Shaping a nanobody against a Prevotella HIT domain protein

A lysine projects from a loop of the target, a HIT domain-containing protein from Prevotella, and in the starting model it met both an aspartate and a phenylalanine of the nanobody. Every structure and binding outcome here was computed, and none was measured.

The target sequence: MKSDPKDCLYCQNNETLHSLMLEVTELSVSRVFIFKEQTYKGRCLVAYKDHVDDLNLLSDDNRNAFMDDVARVTRAMQKLFHPDKINYGAYSDTLEHLHFHLVPKYTGGPDFGGVFRMNPQNIYLTDGEYAQMAEALRKELE

The starting nanobody: QVQLVESGGGLVQVGGSLRLSCVVSGSISFDGIVGWYRQAPGKRREMVADILSIGIKFYAGSVKGRFTISRDNAKKTSYLQMNNVKPEDTGVYYCRLEYKGLYWGQGTQVTVSS

The two are predicted to dock like this:
């Protein structure tokens, strides 16, 4: 599929985006989201602020800033959720806008030692619980 | 040594209520995920509820709206309030702590009778 901002859920901020994730805050070059499906408790996304199809298309400065933003979110997730590991996935076969899934993994939890499932469609929270998680992340990222 | 000790199990009538408690002892931080898992005869152990140290709660679909998990970080204790219980809630309930490793209690039997 050709990458067109008009077809990009991040660029359009459309109903599909809101059905999948909750925006938490913006960092230097990124938007930070909570993924609404929470099989991997605390799962977040970090999307580059502009419509760019691949990591290799960023300038060195912007790529470094983007990866610094990813690391900032990782540190916040570590403080809040205490995962044993975080898996990083950048899969853009269909949604080409540059983004990373940050997937916390727990010993004895789902898929530890293996590949995380992209959308298990299993565990969802209440609106209040999403808001609580978002507020905790926002405060840690300030 | 880390120990998780469940209490509060027993016999309860369909539609009734029961409260389980789990006390965590030993030289471990109570900062991780505390949960309740259950195993019915002939079935795999399944998640019932998890609660993060910051208080966010996760429930299996089969118990959402009926069960409530909570934690008291000062007492290193978690609770599972089971309301409107059903026969399918019968099983051994295990307390679980995930913090730099995985720890289980010995389990407490819950039996729902009609």
């Amino acid at each position: 599929m050709k990458s067109d901002p008009k077809d990009c859920l991040y660029c359009q901020n459309n109903e599909t985006l809101h059905s999948l994730m909750l925006e938490v805050t913006e960092l230097s070059v990124s938007r930070v989201f909570i993924f609404k499906e929470q099989t991997y408790k605390g799962r977040c996304l970090v999307a580059y602020k502009d419509h760019v199809d691949d990591l290799n298309l960023l300038s060195d400065d912007n790529r470094n800033a983007f990866m610094d933003d990813v690391a900032r979110v990782t540190r916040a997730m570590q403080k809040l959720f205490h995962p044993d590991k975080i898996n990083y996935g950048a899969y853009s076969d269909t949604l080409e806008h540059l983004h990373f899934h940050l997937v916390p993994k727990y010993t004895g939890g789902p898929d530890f030692g293996g590949v995380f499932r992209m959308n298990p469609q299993n565990i969802y929270l209440t609106d209040g619980e999403y808001a609580q998680m978002a507020e905790a992340l926002r405060k840690e990222l300030e | 040594q880390v120990q998780l000790v469940e209490s509060g199990g027993g016999l309860v009538q369909v539609g009734g209520s029961l409260r389980l408690s789990c006390v965590v002892s030993g030289s471990i931080s109570f900062d991780g995920i505390v949960g309740w898992y259950r195993q019915a005869p002939g079935k795999r152990r399944e998640m019932v509820a998890d609660i993060l140290s910051i208080g966010i709660k996760f429930y299996a679909g089969s118990v959402k709206g009926r069960f409530t998990i909570s934690r008291d970080n000062a007492k290193k204790t978690s609770y599972l309030q089971m309301n409107n219980v059903k026969p399918e809630d019968t099983g051994v309930y295990y307390c679980r702590l995930e913090y730099k490793g995985l720890y289980w209690g010995q389990g407490t039997q819950v039996t729902v009778s009609s």

Numbering runs sequentially along each chain and follows no antibody scheme. Each round made swaps in the parent sequence, the best binder up to that point.

Round 1 made D50→N/F58→L in CDR2. D50 formed a salt bridge with target K41, and F58 lay against target Q38, K41 and L125. The predicted affinity trailed that of the parent sequence. No reliable pose emerged, but removing both a charge and a ring probably left the lysine poorly partnered.

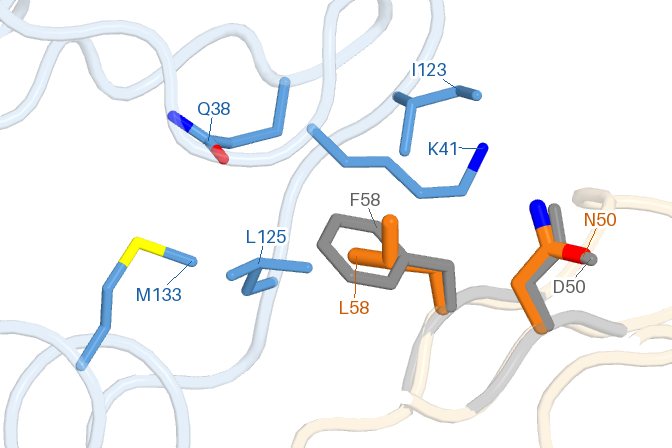
D50→N/F58→L overlaid on the parent pose near target Q38, K41 and L125, with old side chains gray, new ones orange and target residues blue. Each close-up shows one of several predicted models, with close polar atoms joined by dashes; the description keeps to bonds found in a majority of the models.

Round 2 tried L52→D/L102→S, replacing leucines that touched target F81 and T107, respectively. With these swaps, the binder was expected to bind worse. Its placement was uncertain, though a carboxylate beside an aromatic ring was a plausible cost.

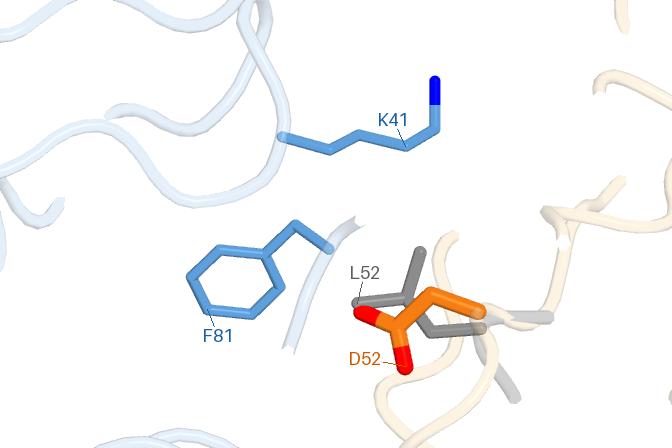
L52→D overlaid on the parent pose near target K41 and F81.

Round 3 made D31→L in CDR1, where the aspartate rested on target H82 and hydrogen-bonded to it through the backbone. The swap likely made a tighter binder, by prediction, and was carried forward. Leucine kept both contacts, suggesting that a nonpolar side chain suited the histidine ring. Elsewhere, binder L52 reached target K41 and binder I54 reached target F81, while CDR3 traded contacts with target T107 for one with G108.

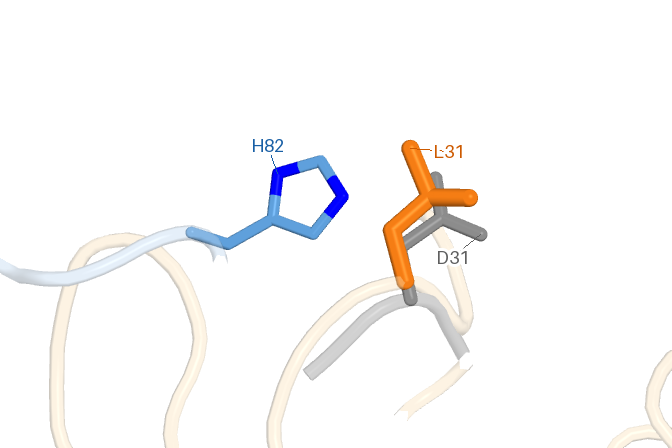
D31→L beside target H82.

Round 4 combined D50→E/I54→W. D50 paired with target K41, while I54 touched target F81 and made a backbone hydrogen bond to Q132. When these went in, predicted affinity fell sharply, and no pose could be trusted. The longer acid may have misplaced the salt bridge, or tryptophan may have been too bulky.

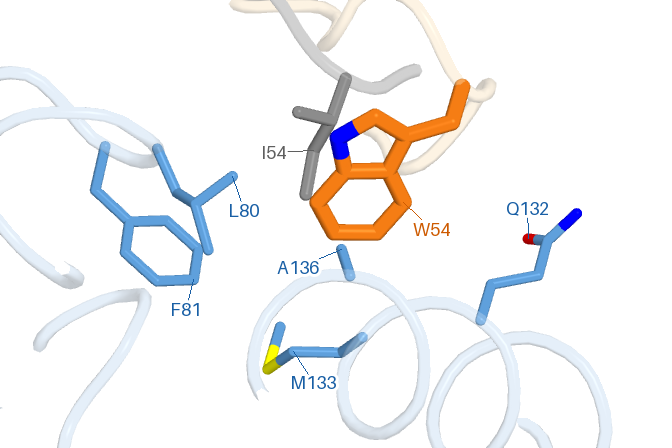
I54→W among target L80, F81, Q132, M133 and A136.

Round 5 made K57→P, at a CDR2 lysine that only grazed target L125 and E129. The computed affinity exceeded that of the parent sequence, and proline was kept. It settled against target E129, and its ring may also have steadied the backbone between binder I56 and F58.

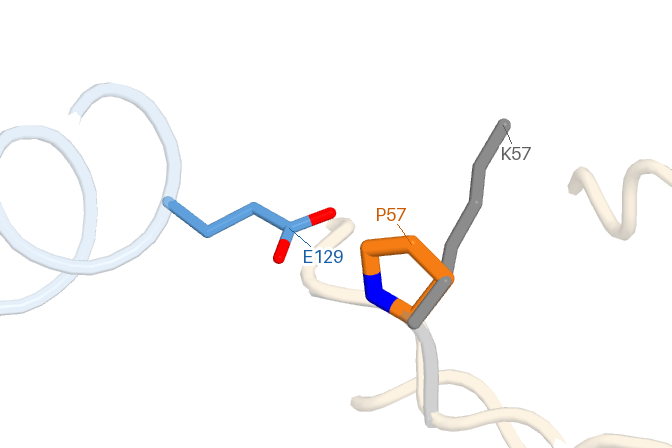
K57→P beside target E129.

Round 6 tried L52→F/L102→Q. L52 lay against target K41 and F81, and L102 against target G108. The variant was predicted to bind about equally well, so the parent sequence stayed. Phenylalanine added target G42 and glutamine added target T107. Those gains were perhaps offset as binder S53 lost its hydrogen bond to target L80 and binder I56 left target E129.

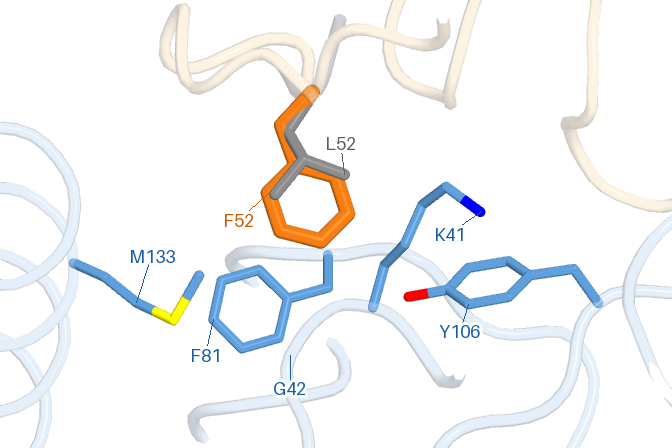
L52→F near target K41, G42 and F81.

Round 7 made L31→T/I54→F. L31 covered target H82, and I54 sat against target L80 and F81. The modelling pointed to a far looser binder. Both backbone hydrogen bonds survived, but threonine no longer packed against the histidine, and phenylalanine exchanged target F81 for A136. Either loss of ring contact could have been responsible.

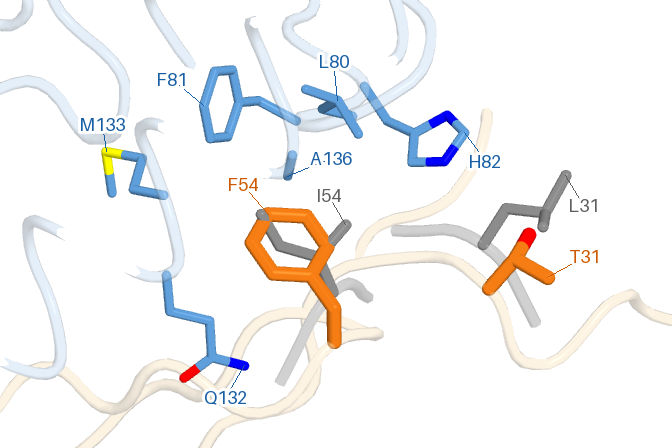
L31→T/I54→F near target L80, F81, H82 and A136.

Round 8 paired L31→S/E98→M. L31 rested on target H82. E98, in CDR3, touched target Y106 and hydrogen-bonded to the backbone of T107 and G108, but lay near the target's like-charged D84. With both swaps in, computed affinity dropped steeply. Serine still contacted the histidine, while methionine kept only the tyrosine, and binder R96 and L102 also let go of target G108. Less nonpolar surface at position 31 or a weaker hold on that loop may have mattered.

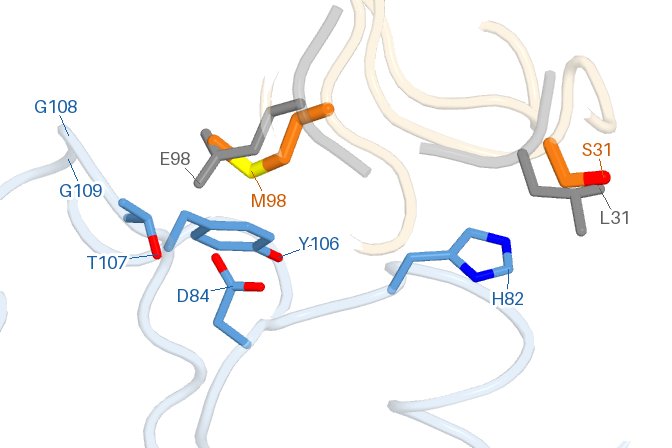
L31→S/E98→M near target H82, D84 and Y106 through G109.

Round 9 made P57→L, replacing the proline that leaned on target E129. The predicted affinity trailed far behind that of the parent sequence, with no dependable pose. Since leucine is also nonpolar, proline's value probably lay in its compact shape or backbone restraint.

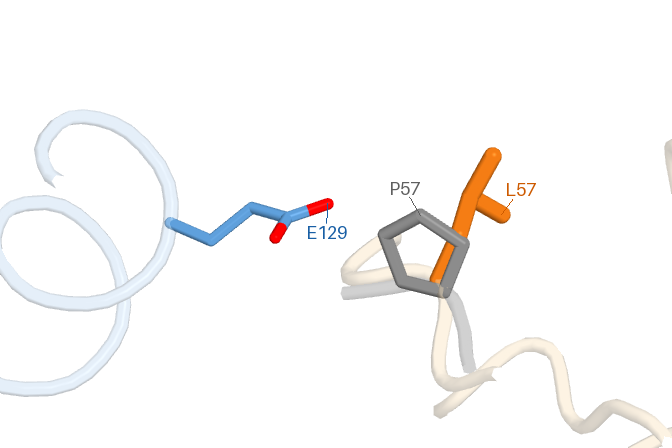
P57→L beside target E129.

Round 10 tried I33→L, at a CDR1 residue touching target Y106. The binder was expected to bind about as well as before, and the swap was not kept. Leucine held the tyrosine and reached target K41 as binder L52 lost it, which suggested that contacts had merely been redistributed.

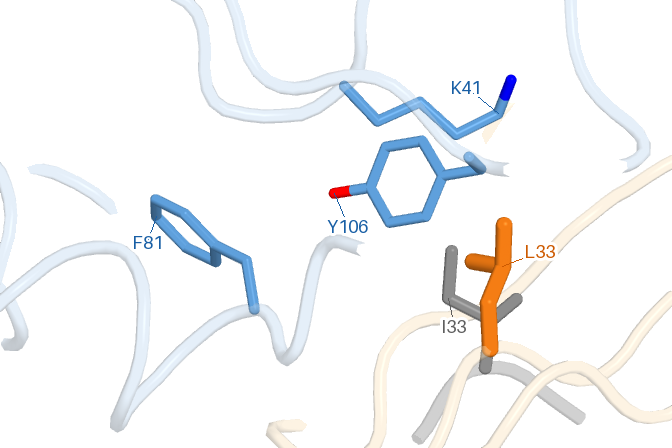
I33→L near target K41, F81 and Y106.

Round 11 made L52→F/E98→S. L52 touched target K41 and F81, while E98 held the target's Y106 to G108 loop close to D84. The pair likely gave a tighter binder, as modelled, and entered the parent sequence. Phenylalanine again added target G42, and serine only brushed its neighbours. Because L52→F had brought no net gain alongside L102→Q, relief of repulsion from target D84 was a reasonable explanation, although neither swap was tested alone. If so, other losses outweighed that relief in round 8.

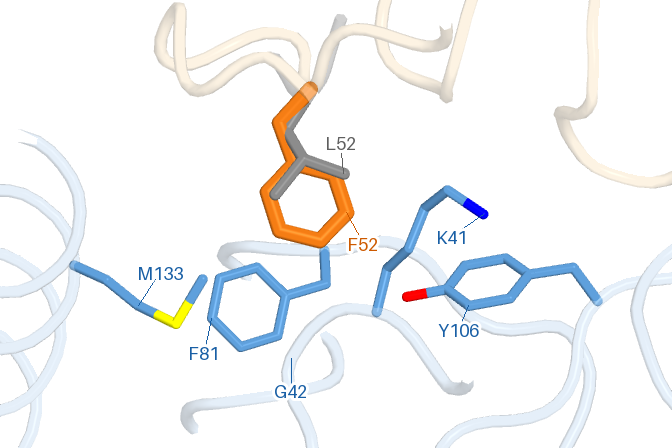
L52→F among target K41, G42, F81, Y106 and M133.

Round 12 tried I56→V/P57→T. I56 lay on target Q132 and M133, and P57 on E129 of the same helix. When these went in, predicted affinity fell. Valine kept both partners and threonine hydrogen-bonded to the glutamate, but that bond apparently did not repay the loss of proline's rigidity, a methyl group at position 56, or both.

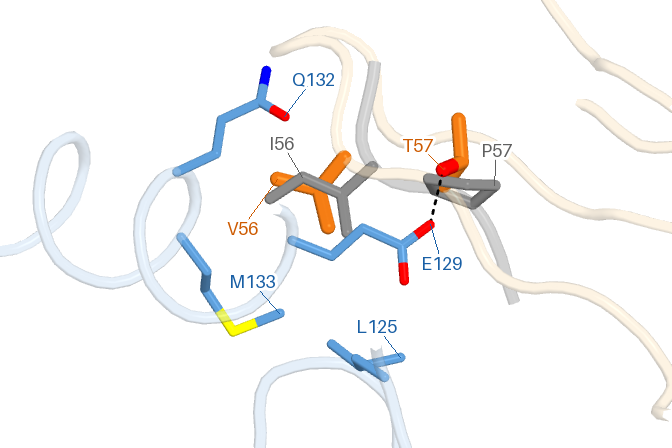
I56→V/P57→T near target L125, E129, Q132 and M133.

Round 13 made S53→A, at a serine by then scarcely in contact with target L80 and H82. The computed affinity roughly equalled that of the parent sequence, which was retained. Alanine found no lasting partner, and binder L31 lost its backbone hydrogen bond to target H82 at little apparent cost.

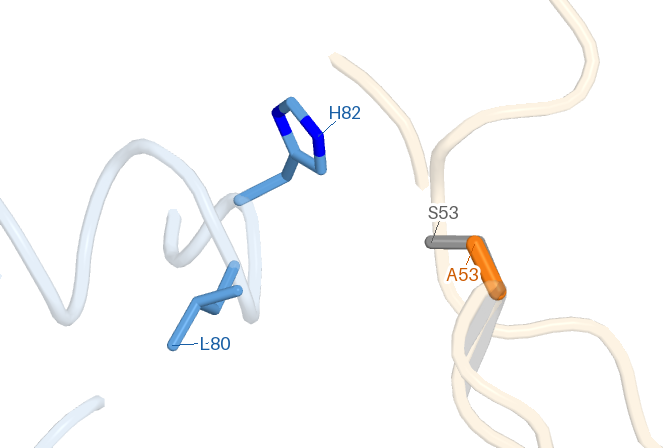
S53→A near target L80 and H82.

Round 14 tried L31→W, at the leucine covering target H82. With this swap, the binder was predicted to bind worse. Tryptophan still touched the histidine but lacked the backbone hydrogen bond. As round 13 had tolerated losing that bond, an awkward fit of the large ring seemed the likelier cause.

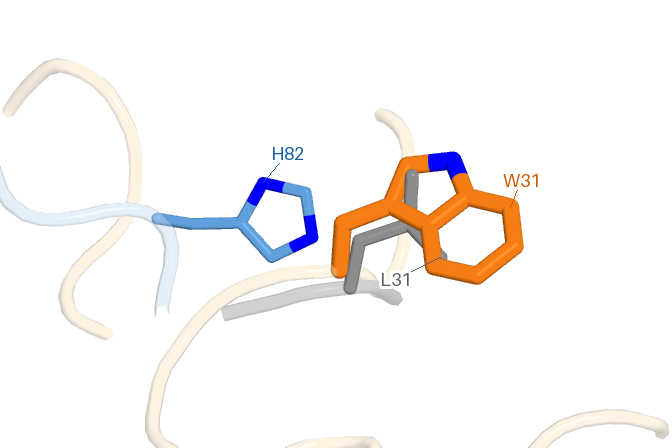
L31→W beside target H82.

Round 15 combined F52→I/Y99→W. F52 spanned target K41, G42 and F81, and Y99 met target H82. The result was likely a looser binder, according to the model. Tryptophan kept the histidine, but isoleucine missed target G42, and binder D50 and P57 lost packing against target K41 and E129. Either swap might have shifted how the binder sat.

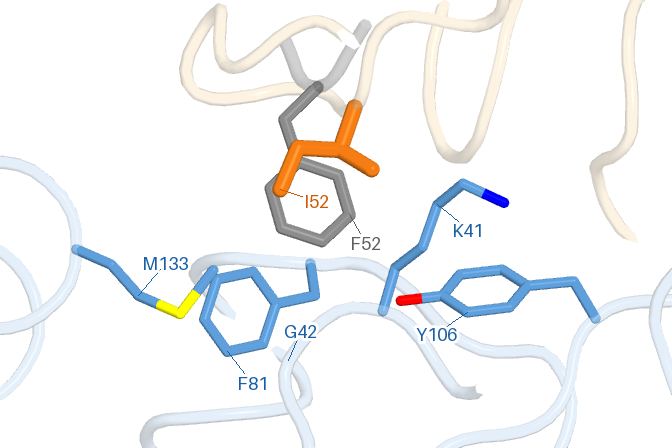
F52→I near target K41, G42 and F81.

Round 16 made S53→K, at the serine on the fringe of target L80 and H82. With lysine in, predicted affinity held, and the parent sequence stayed. Like alanine, it made no stable contact, and the backbone hydrogen bond of binder L31 disappeared. This side chain probably contributed little.

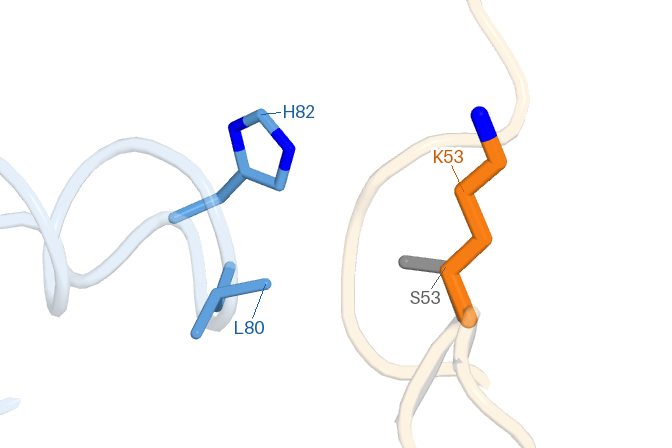
S53→K near target L80 and H82.

Round 17 tried F58→Q/S98→Y. F58 nestled among target Q38, K41, I123, L125 and M133, whereas S98 hardly reached target D84, Y106 and T107. The modelled affinity fell far short of that of the parent sequence, and no convincing pose remained. Glutamine probably suited the largely nonpolar patch poorly, though tyrosine may also have crowded its surroundings.

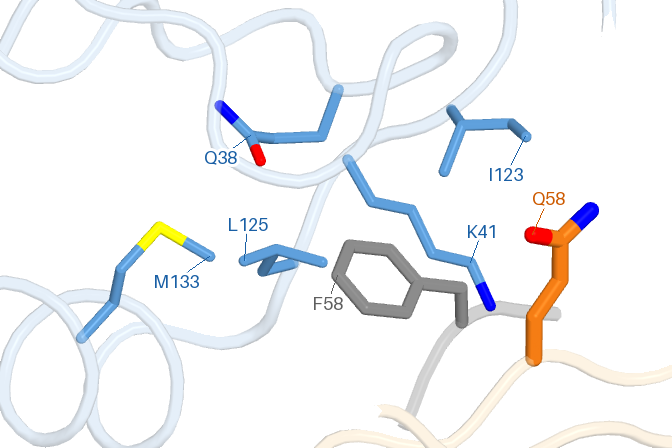
F58→Q among target Q38, K41, I123, L125 and M133.

The best design came from round 11 and carried D31→L/L52→F/K57→P/E98→S. It was predicted to bind far better than the start, with a confidently modelled interface.

Its sequence: QVQLVESGGGLVQVGGSLRLSCVVSGSISFLGIVGWYRQAPGKRREMVADIFSIGIPFYAGSVKGRFTISRDNAKKTSYLQMNNVKPEDTGVYYCRLSYKGLYWGQGTQVTVSS

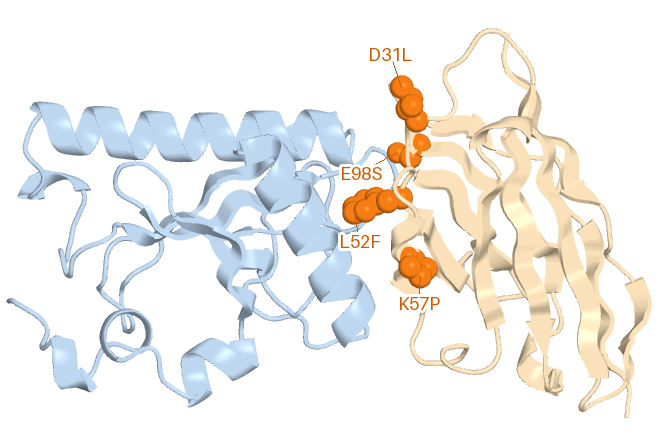
The final complex, with the target pale blue, the binder pale orange and the side chains changed from the start as orange spheres.

Overall, the predictions favored a binder whose CDR2 carried the interface with one charge pair and much nonpolar packing. Binder D50 paired with target K41, aromatic F52 covered target G42 and F81, and aromatic F58 filled the patch around target I123, L125 and M133. Binder I54, I56 and a rigid P57 followed the target helix from E129 to M133. Outside CDR2, they favored a medium-sized nonpolar residue at binder position 31, joining Y99 on target H82, and a small neutral residue at position 98 near target D84. Single swaps supported binder L31 and P57 directly, while the other preferences rested on paired swaps.

Binder position 53 tolerated alanine or lysine, and position 33 tolerated leucine. The predictions argued against replacing P57 or putting tryptophan at position 31. Less certainly, they disfavored altering D50, placing polar residues at 31, 52 or 58, and putting large aromatic rings at 54.